# Variants of an antibody Fv against ribonuclease P protein component 4

The starting design is an antibody Fv modelled against ribonuclease P protein component 4 from Thermoprotei. Every structure and binding effect described here is computed, and none is measured.

Target sequence: MGFTRSKRILRDLVIQRIHILRDLSHEAIRRGDVELALVASSMIFRLSMRNSVRLPKEIKRGFCKKCRAPLIPGLTAMVRLRRKGSRKLRIVTCLLCWNIHRLELKQG

Starting design: VH: QVQLVQSGAEVKKPGSSVKVSCKASGGSFSSLGTHWVRQAPGQGLEWIGRISPLIDDINYNQKFKGRATITADKSTSTAYMELSSLRSEDTAVYYCARPVFGRLPSFDYWGQGTLVTVSS VL: QIQLTQSPSSLSASVGDRVTITCSASSSVTYTYWYQQKPGKAPKAWIYYTSNLYSGVPSRFSGSGSGTDYTLTISSLQPEDFATYYCQQFYSRQLTFGGGTKVEIK

The predicted pose of the binder on its target:
């Protein structure tokens, strides 16, 4: 009974920490510090794993699945939009490791 | 600010190997990686491959698969490209090149080039 | 692999002329990058992301295009623009260059 409330509080603190680390990772990339950015992103994934906290999709999609670098259009990511009939795809290529990410946009 | 200095010219026989070095000075060696590009006499540019030591990532042009080996030594800020089973058409100037943030994957810095001549 | 075909392979023009170099891709690409190379020298980065000039590149240079068709334009050719220009693209873990366009001044 008390464990459920304590678990929610811990999850909220972990999510807060993850947002701080995401911001640090992005700022590091904007300054050209790739090493700091990767350290920060690695801490995000480690916190998620160690505390069994699922990453918010907004945050998870902001990092390369392969090298864990923050995906910032014009810096570390190349973004292309592709239309196939009524479907829209966002194609994001990591410019550090060249991994490709495809995200379907829900537009009708 | 970033200078890329390559090893000297080489003359090789067909069937042998060559290893060209590229030492970086005046900047971070490993964060964005090092590319290798060659240019045969009177001809255009040809991408060979790249290495990014920070993320342990290597990519090769399919044309050179099995013949090119790209490595790096962080402690000396040096990248290497080795090409084996040399043929006369491998005669070229070999360049190393590095990109910069905001313009990936273009090549902002280039080494001076290393002429490799393959002749019988 | 996506092939880039540059046209023309060479051209001669007078100082002050408008020069246009084309780069055609065998299938759609996202961006092109351009390099200037003078004889005996390594290439220099010239244009990135299709239309953005590198620092120090004169404003008489411009780039444009989309899909499969891209161009580099020199609005008023100068003597120092004598060089070979290469386009480049990146797709699916492969990077290729065009065959080059040699610009000669009459």
């Amino acid at each position: 009974m008390g464990f459920t409330r304590s678990k929610r509080i811990l999850r909220d603190l972990v999510i807060q920490r993850i947002h701080i680390l995401r911001d640090l990772s992005h700022e590091a990339i904007r300054r050209g510090d790739v090493e700091l950015a990767l350290v920060a992103s690695s801490m995000i994934f480690r916190l998620s794993m160690r505390n069994s906290v699922r990453l918010p999709k907004e945050i998870k999609r902001g990092f390369c699945k392969k090298c864990r670098a923050p995906l910032i259009p014009g810096l570390t990511a190349m973004v292309r939009l592709r239309r196939k009939g009524s479907r829209k795809l966002r194609i994001v290529t990591c410019l550090l490791c060249w991994n490709i990410h495809r995200l379907e946009l829900k537009q009708g | 600010q970033v200078q890329l200095v390559q090893s000297g010219a080489e003359v090789k026989k067909p069937g042998s190997s060559v290893k060209v070095s590229c030492k970086a000075s005046g900047g971070s060696f490993s964060s964005l990686g090092t590319h290798w590009v060659r240019q045969a006499p009177g001809q255009g540019l040809e991408w060979i491959g790249r290495i990014s030591p920070l993320i342990d990532d290597i990519n090769y042009n399919q044309k050179f698969k099995g013949r090119a080996t790209i490595t790096a030594d962080k402690s000396t800020s040096t990248a290497y490209m080795e090409l084996s089973s040399l043929r006369s058409e491998d005669t070229a100037v070999y360049y190393c090149a590095r990109p910069v943030f905001g313009r990936l994957p273009s090549f902002d810095y280039w080494g001076q080039g290393t002429l490799v001549t393959v002749s019988s | 692999q996506i092939q880039l075909t540059q046209s023309p392979s060479s051209l001669s023009a007078s100082v002050g002329d408008r020069v246009t170099i084309t780069c055609s891709a065998s299938s759609s690409v996202t961006y092109t990058y351009w390099y200037q190379q003078k004889p005996g020298k390594a290439p220099k980065a010239w244009i990135y992301y299709t239309s953005n000039l590198y620092s120090g590149v004169p404003s008489r240079f411009s780039g444009s295009g989309s899909g499969t068709d891209y161009t580099l334009t020199i609005s008023s050719l100068q003597p120092e623009d004598f060089a070979t220009y290469y386009c480049q693209q990146f797709y699916s873990r492969q990077l290729t260059f065009g065959g080059g366009t040699k610009v000669e001044i009459k």

Numbering is sequential along each chain. The Fv sits around target Trp98, which meets VH His35, Trp47, Arg50 and Asn59, and VL Phe90, Arg93 and Leu95. CDR-H2 covers target loop residues Cys67, Leu96 and Cys97 and reaches the helix bearing Val34 and Leu38. CDR-H3 lies against target Ile29, Leu75 and Leu95, while VL extends over the strand carrying target Met78 and Arg80.

## 1. VH D57N

Asp57 in CDR-H2 forms a salt bridge with target Lys66 and rests against Cys97. For the D57N mutant, the predicted strength of binding grows, and it replaces the start as the incumbent, the best design so far.

Asn57 gives up the salt bridge and hydrogen-bonds to the backbone of target Cys97. VL Arg93 also reaches target Ile100 and is no longer close to the like charge of Lys66. A neutral amide may suit this spot because it can donate a hydrogen bond and costs less to bury than a carboxylate.

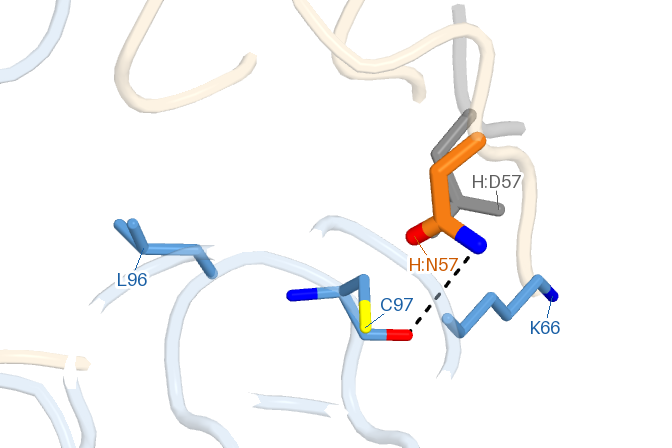
VH D57N, with the old side chain in gray, the new one in orange, and target Lys66, Leu96 and Cys97 in blue. Each close-up shows one of several predicted models, with close polar atoms joined by dashes; the text counts only contacts that most of the models share.

## 2. VH R50L/VL R93L

VH Arg50 hydrogen-bonds to the backbone of target Leu96 and lies against Trp98, while VL Arg93 touches target Trp98 and Ile100. Calculations indicate that replacing both with leucine strongly disfavors complex formation. The incumbent stays.

The leucines keep the packing partners, but the backbone hydrogen bond disappears. That loss is a plausible cause, though this mutant cannot separate the two changes.

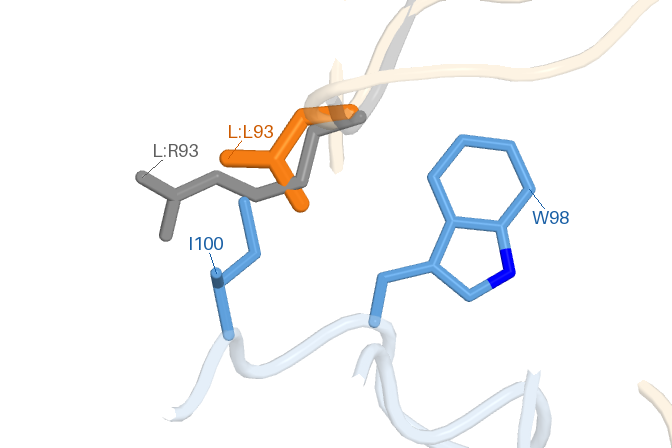
VL R93L beside target Trp98 and Ile100.

## 3. VH F101L/VL Q94S

Phe101 in CDR-H3 spans target Ile29, Gly32, Val34, Leu75 and Thr76. Gln94 in CDR-L3 has no lasting contact. With the incumbent as the baseline, the pair raises predicted affinity, and both changes are carried forward.

VH Leu101 touches only target Ile29 and Leu75, and VL Ser94 stays off the target. A smaller hydrophobe may fit more easily, or serine may help its loop settle. The contacts do not decide between these.

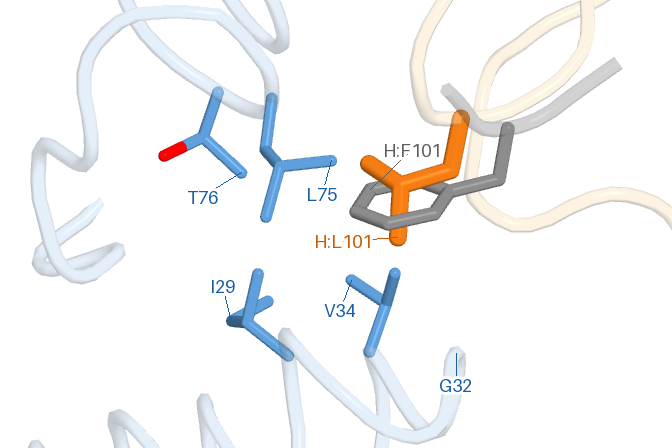
VH F101L with target Ile29, Gly32, Val34, Leu75 and Thr76.

## 4. VH I55L

Ile55 in CDR-H2 rests on target Cys67, Leu96 and Cys97. Relative to the incumbent, I55L is expected to bind about the same, and it is not kept.

Leucine holds those contacts and adds target Leu38. The two isomers probably cover this nonpolar patch similarly well.

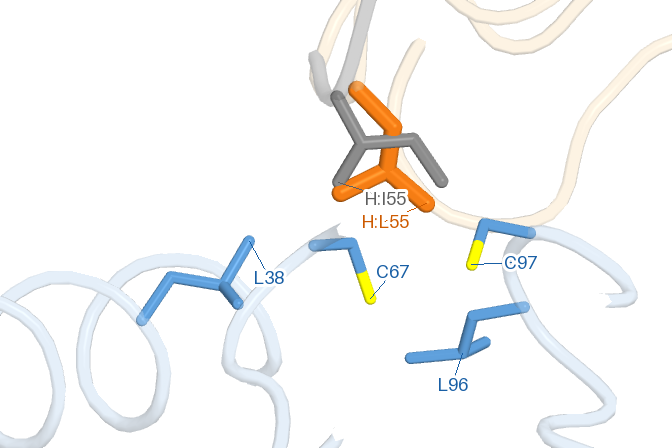
VH I55L among target Leu38, Cys67, Leu96 and Cys97.

## 5. VL S92M/R93G

In CDR-L3, Ser92 grazes target Ile100. In the incumbent, Arg93 lies against target Trp98 and Ile100 and hydrogen-bonds to Asn99 and the Trp98 backbone. The mutant's computed affinity is similar to the incumbent's, and neither change is retained.

Met92 meets target Ile91 and Ile100, while Gly93 loses the hydrogen bonds and most of the packing. A gain may offset a loss, or both positions may matter little.

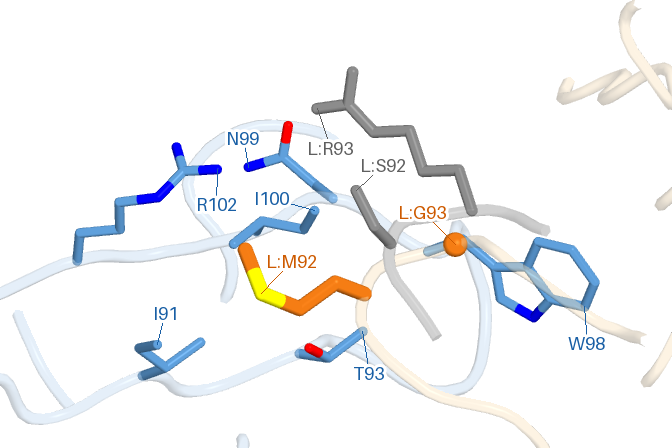
VL S92M/R93G facing target Ile91, Trp98, Asn99 and Ile100.

## 6. VL S92L

This change alters only Ser92, which lightly brushes target Ile100. For the S92L mutant, the modelled strength of binding persists at about the same level, so serine stays.

Leu92 sits more firmly on target Ile100, and VL Ser28 gains a hydrogen bond to target Arg80. Extra contact here appears to be worth little.

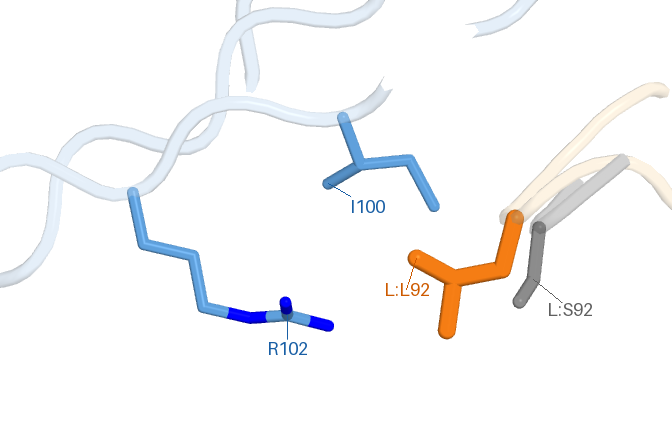
VL S92L near target Ile100 and Arg102.

## 7. VH N57Q/L101W

In the incumbent, Asn57 now simply rests on target Cys97, and Leu101 touches target Ile29 and Leu75. Calculations indicate that enlarging both disfavors complex formation, and the pair is dropped.

Gln57 still meets target Cys97. Trp101 regains the former phenylalanine footprint and hydrogen-bonds to the backbone of target Ile29. The added contacts do not explain the decline, though crowding at either position might.

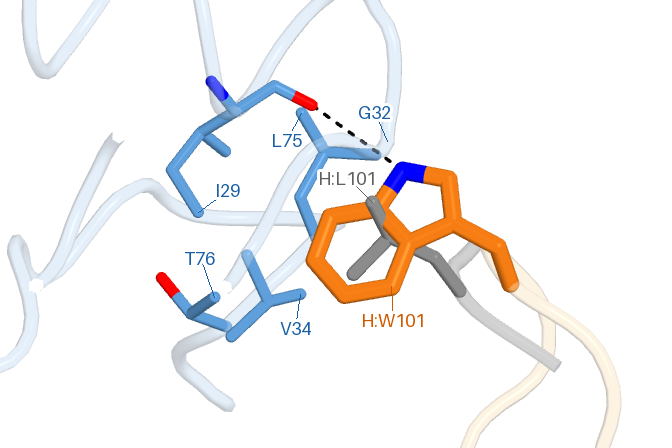
VH L101W against target Ile29, Gly32, Val34, Leu75 and Thr76.

## 8. VH L104N

Leu104 in CDR-H3 leans on target Leu95. L104N keeps predicted affinity at the incumbent's baseline and is not adopted.

Asn104 preserves the contact and adds a hydrogen bond to the same residue's backbone. That bond may just repay the cost of taking a polar group out of water.

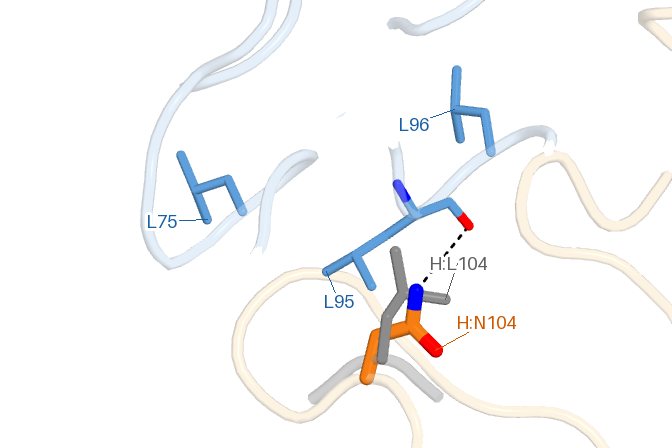
VH L104N with target Leu75, Leu95 and Leu96.

## 9. VL R93A

Alanine replaces the arginine that touches target Trp98 and Ile100 and hydrogen-bonds to Asn99 and the Trp98 backbone. Relative to the incumbent, R93A is predicted to bind about equally well. Arginine stays.

Ala93 keeps only the contact with target Trp98, so the arginine's other interactions seem to add little overall. This also points to VH R50L as the likelier source of the loss in mutant 2.

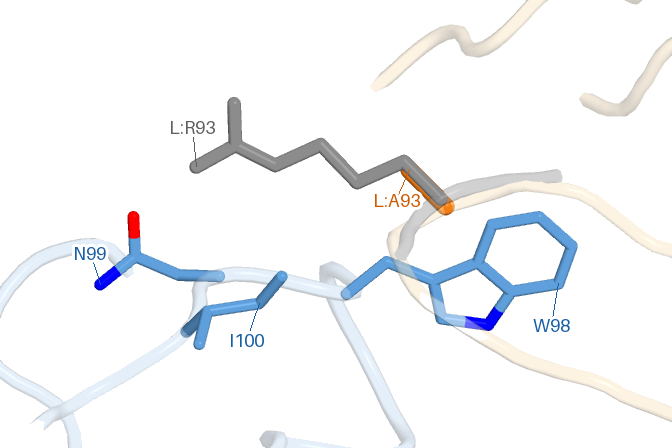
VL R93A beside target Trp98, Asn99 and Ile100.

## 10. VH S52V/F107L

Neither Ser52 in CDR-H2 nor Phe107 in CDR-H3 consistently touches the target. Computed affinity for this mutant is higher than the incumbent's, and it becomes the new incumbent.

Val52 just reaches target Leu96, and Leu107 remains out of contact. Elsewhere, VH Leu54 picks up target Val34, while VL Tyr91 loosens from target Arg80. The benefit may come indirectly through loop shape, and neither change can be credited alone.

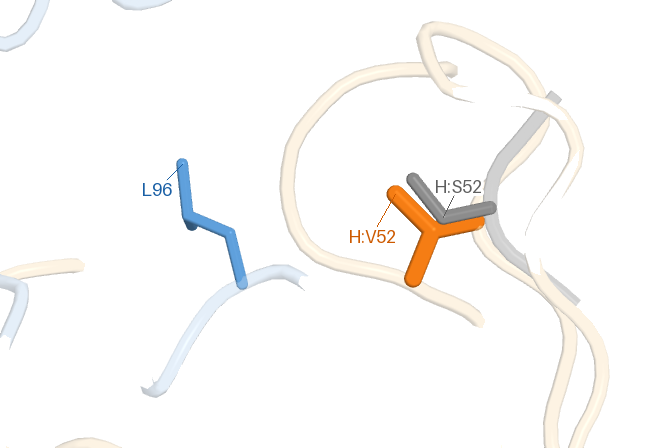
VH S52V next to target Leu96.

## 11. VH S31F/N57F

Ser31 in CDR-H1 touches target Val34, and VH Asn57 touches target Cys97. With phenylalanine at both positions, the predicted strength of binding shrinks. The incumbent stands.

Both rings keep those partners, and Phe57 adds target Lys66, but VH Leu54 loses target Val34. Either ring could be disturbing the fit of neighboring residues.

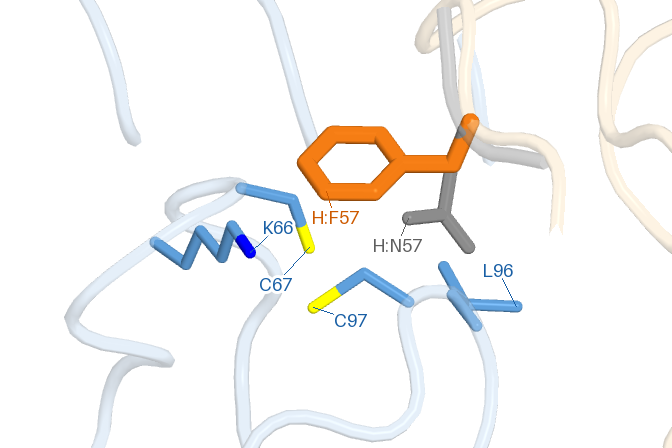
VH N57F with target Lys66, Cys67, Leu96 and Cys97.

## 12. VH L54Y/VL L95F

VH Leu54 lies along the target helix at Val34, Glu35 and Leu38, and VL Leu95 borders target Trp98. Calculations indicate that the two changes together are neutral toward complex formation, so neither is kept.

Tyr54 retains target Glu35 and Leu38 but loses Val34, while Phe95 still meets target Trp98. Both sites seem to have room for a ring, although opposing effects could be cancelling.

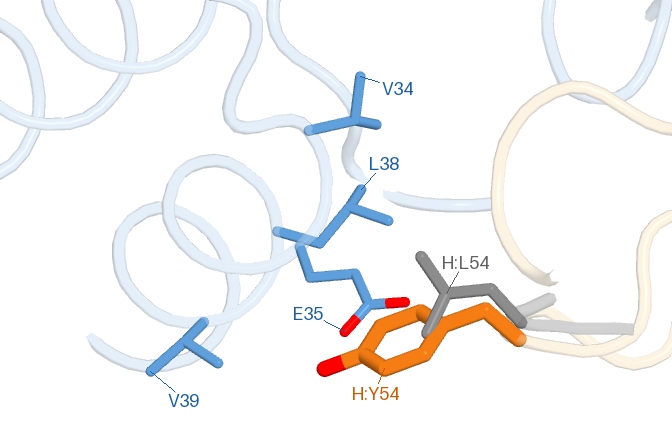
VH L54Y along target Val34, Glu35, Leu38 and Val39.

## 13. VH N57F/L104S

Asn57 and Leu104 rest on target Cys97 and Leu95, respectively. Against the incumbent baseline, this pair sharply lowers predicted affinity and is set aside.

The Fv shifts on the target. Phe57 now meets target Val34 and Leu96, while Ser104 touches target Asp33 and hydrogen-bonds to Glu35. VL Phe90 loses target Met78 and Leu95, and VH Ser31 loses target Val34. Adding bulk at one point on the target loop while removing it at another may undermine the original seating.

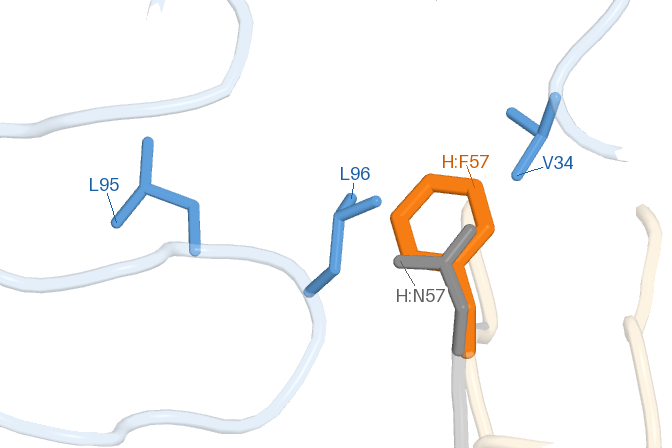
VH N57F with target Val34, Leu95 and Leu96, the old binder overlaid on the new pose.

## 14. VH N57L/L101F

Asn57 contacts target Cys97, and Leu101 currently touches target Ile29, Gly32 and Leu75. Relative to the incumbent, the mutant is expected to bind worse, and it is not carried forward.

Leu57 stays on target Cys97, and Phe101 adds target Val34 and Thr76. VH Ile55 loses target Leu96, while VL Arg93 gains a hydrogen bond to target Asn99. The result fits a preference for asparagine at 57, leucine at 101, or both.

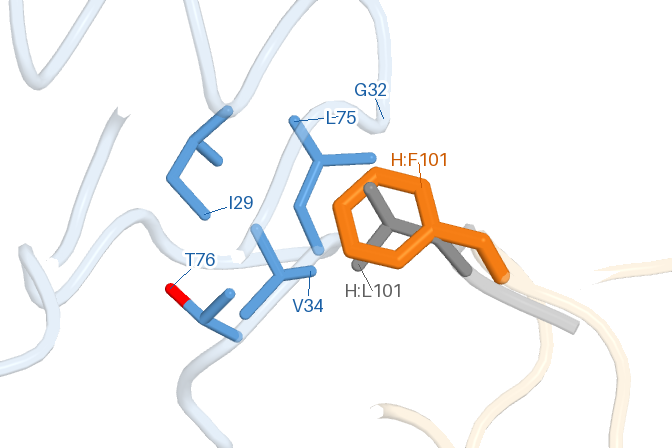
VH L101F among target Ile29, Gly32, Val34, Leu75 and Thr76.

## 15. VL Y91G/R93Y

Tyr91 now only skims target Arg80, while Arg93 lies against target Trp98 and hydrogen-bonds to its backbone. Modelled affinity for the mutant is similar to that of the incumbent, which stays.

Gly91 makes no stable contact, and Tyr93 rests on target Trp98 and Ile100 without the hydrogen bond. This stretch of CDR-L3 again appears tolerant of very different side chains.

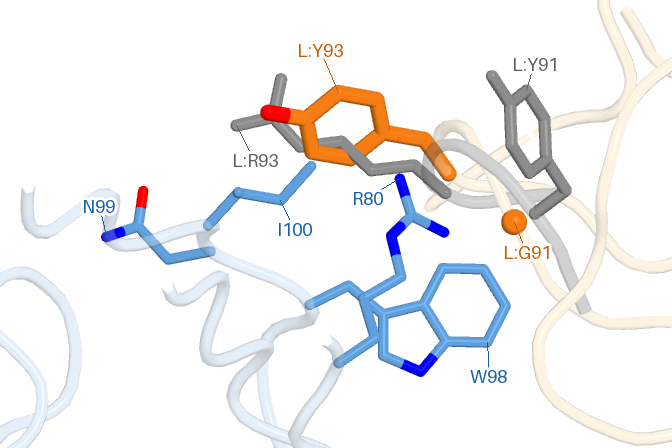
VL Y91G/R93Y facing target Arg80, Trp98, Asn99 and Ile100.

## 16. VH S31E/I55W

Ser31 sits against target Val34, and Ile55 covers target Cys67, Leu96 and Cys97. For this mutant, the computed strength of binding falls, and both changes are dropped.

Glu31 keeps its contact but brings a negative charge close to target Glu35. Trp55 extends to target Leu38, while VH Leu54 loses its hold on the helix. Repulsion, displacement or both may outweigh new contacts from VH Arg50 to the target Cys97 backbone and from VH Leu101 to target Val34.

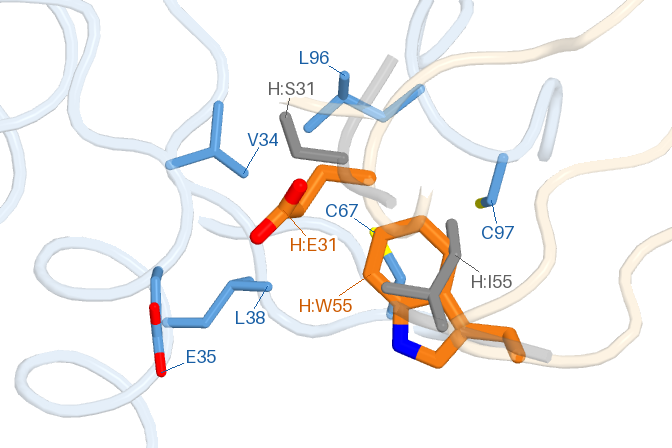
VH S31E/I55W with target Val34, Glu35, Leu38, Cys67, Leu96 and Cys97.

## 17. VH P105N

Pro105 in CDR-H3 makes glancing contact with target Met78 and Trp98. Calculations indicate that P105N disfavors complex formation, so proline remains.

Asn105 brushes the same residues plus target Leu95, which does little to explain the result. Proline restricts the backbone and may hold the loop in a shape that suits the target.

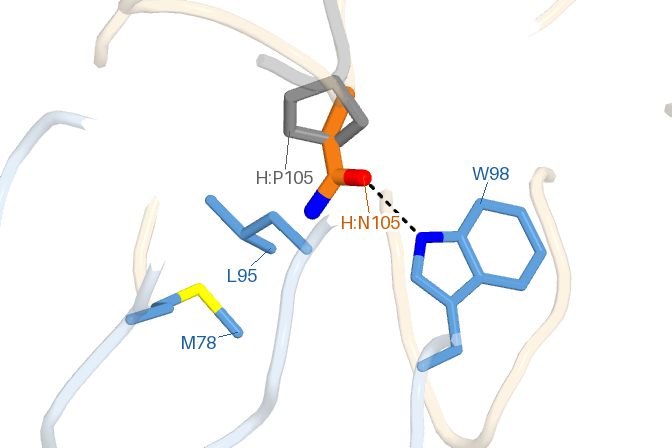
VH P105N near target Met78, Leu95 and Trp98.

## 18. VH N59D/VL Y49A

VH Asn59 flanks target Trp98, and Tyr49 in CDR-L2 now scarcely reaches target Gly74. The pair keeps predicted affinity at baseline, leaving the incumbent in place.

Asp59 stays against target Trp98, and Ala49 is out of contact. VL Arg93 gains a hydrogen bond to the target Cys97 backbone but approaches the like charge of Lys66. These effects may balance, and the tyrosine seems to contribute little.

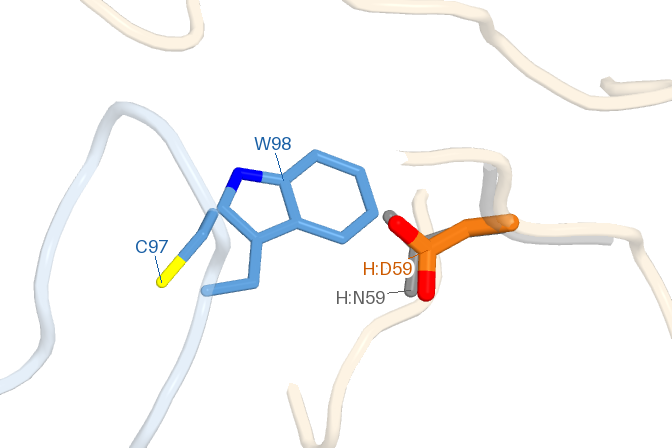
VH N59D beside target Cys97 and Trp98.

## The final design and what the target wants

The best design is mutant 10, which carries VH S52V/D57N/F101L/F107L and VL Q94S. It is predicted to bind far better than the start, and its interface is modelled with confidence.

Final design: VH: QVQLVQSGAEVKKPGSSVKVSCKASGGSFSSLGTHWVRQAPGQGLEWIGRIVPLIDNINYNQKFKGRATITADKSTSTAYMELSSLRSEDTAVYYCARPVLGRLPSLDYWGQGTLVTVSS VL: QIQLTQSPSSLSASVGDRVTITCSASSSVTYTYWYQQKPGKAPKAWIYYTSNLYSGVPSRFSGSGSGTDYTLTISSLQPEDFATYYCQQFYSRSLTFGGGTKVEIK

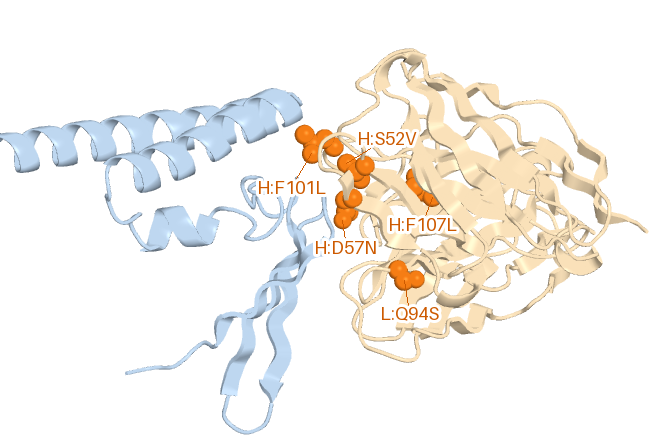
The whole final complex, with the target in pale blue, the binder in pale orange, and side chains that differ from the start as orange spheres.

The predictions favor a binder that surrounds target Trp98 with aromatic and aliphatic surface, here including VH His35 and Trp47 and VL Phe90 and Leu95. Arginine at VH 50 probably matters for its bond to the target Leu96 backbone. Medium-sized hydrophobes suit VH 54 and 55, against the target helix and the neighboring cysteines.

At VH 57, the predictions favor small, neutral asparagine over aspartate. Every mutant with a larger residue there fares worse, though each carries a second change. Proline is preferred to asparagine at VH 105. Leucine at VH 101 with serine at VL 94, and valine at VH 52 with leucine at VH 107, are supported only as pairs. VL 91 to 93 accept varied side chains without gain, and VH 104 accepts leucine or asparagine.

The models argue against bulk at VH 57 and against giving up VH Arg50 or Pro105. More tentatively, they disfavor an acid beside target Glu35 and large rings at VH 55 or 101. On this surface, extra contacts alone are a poor guide to predicted affinity.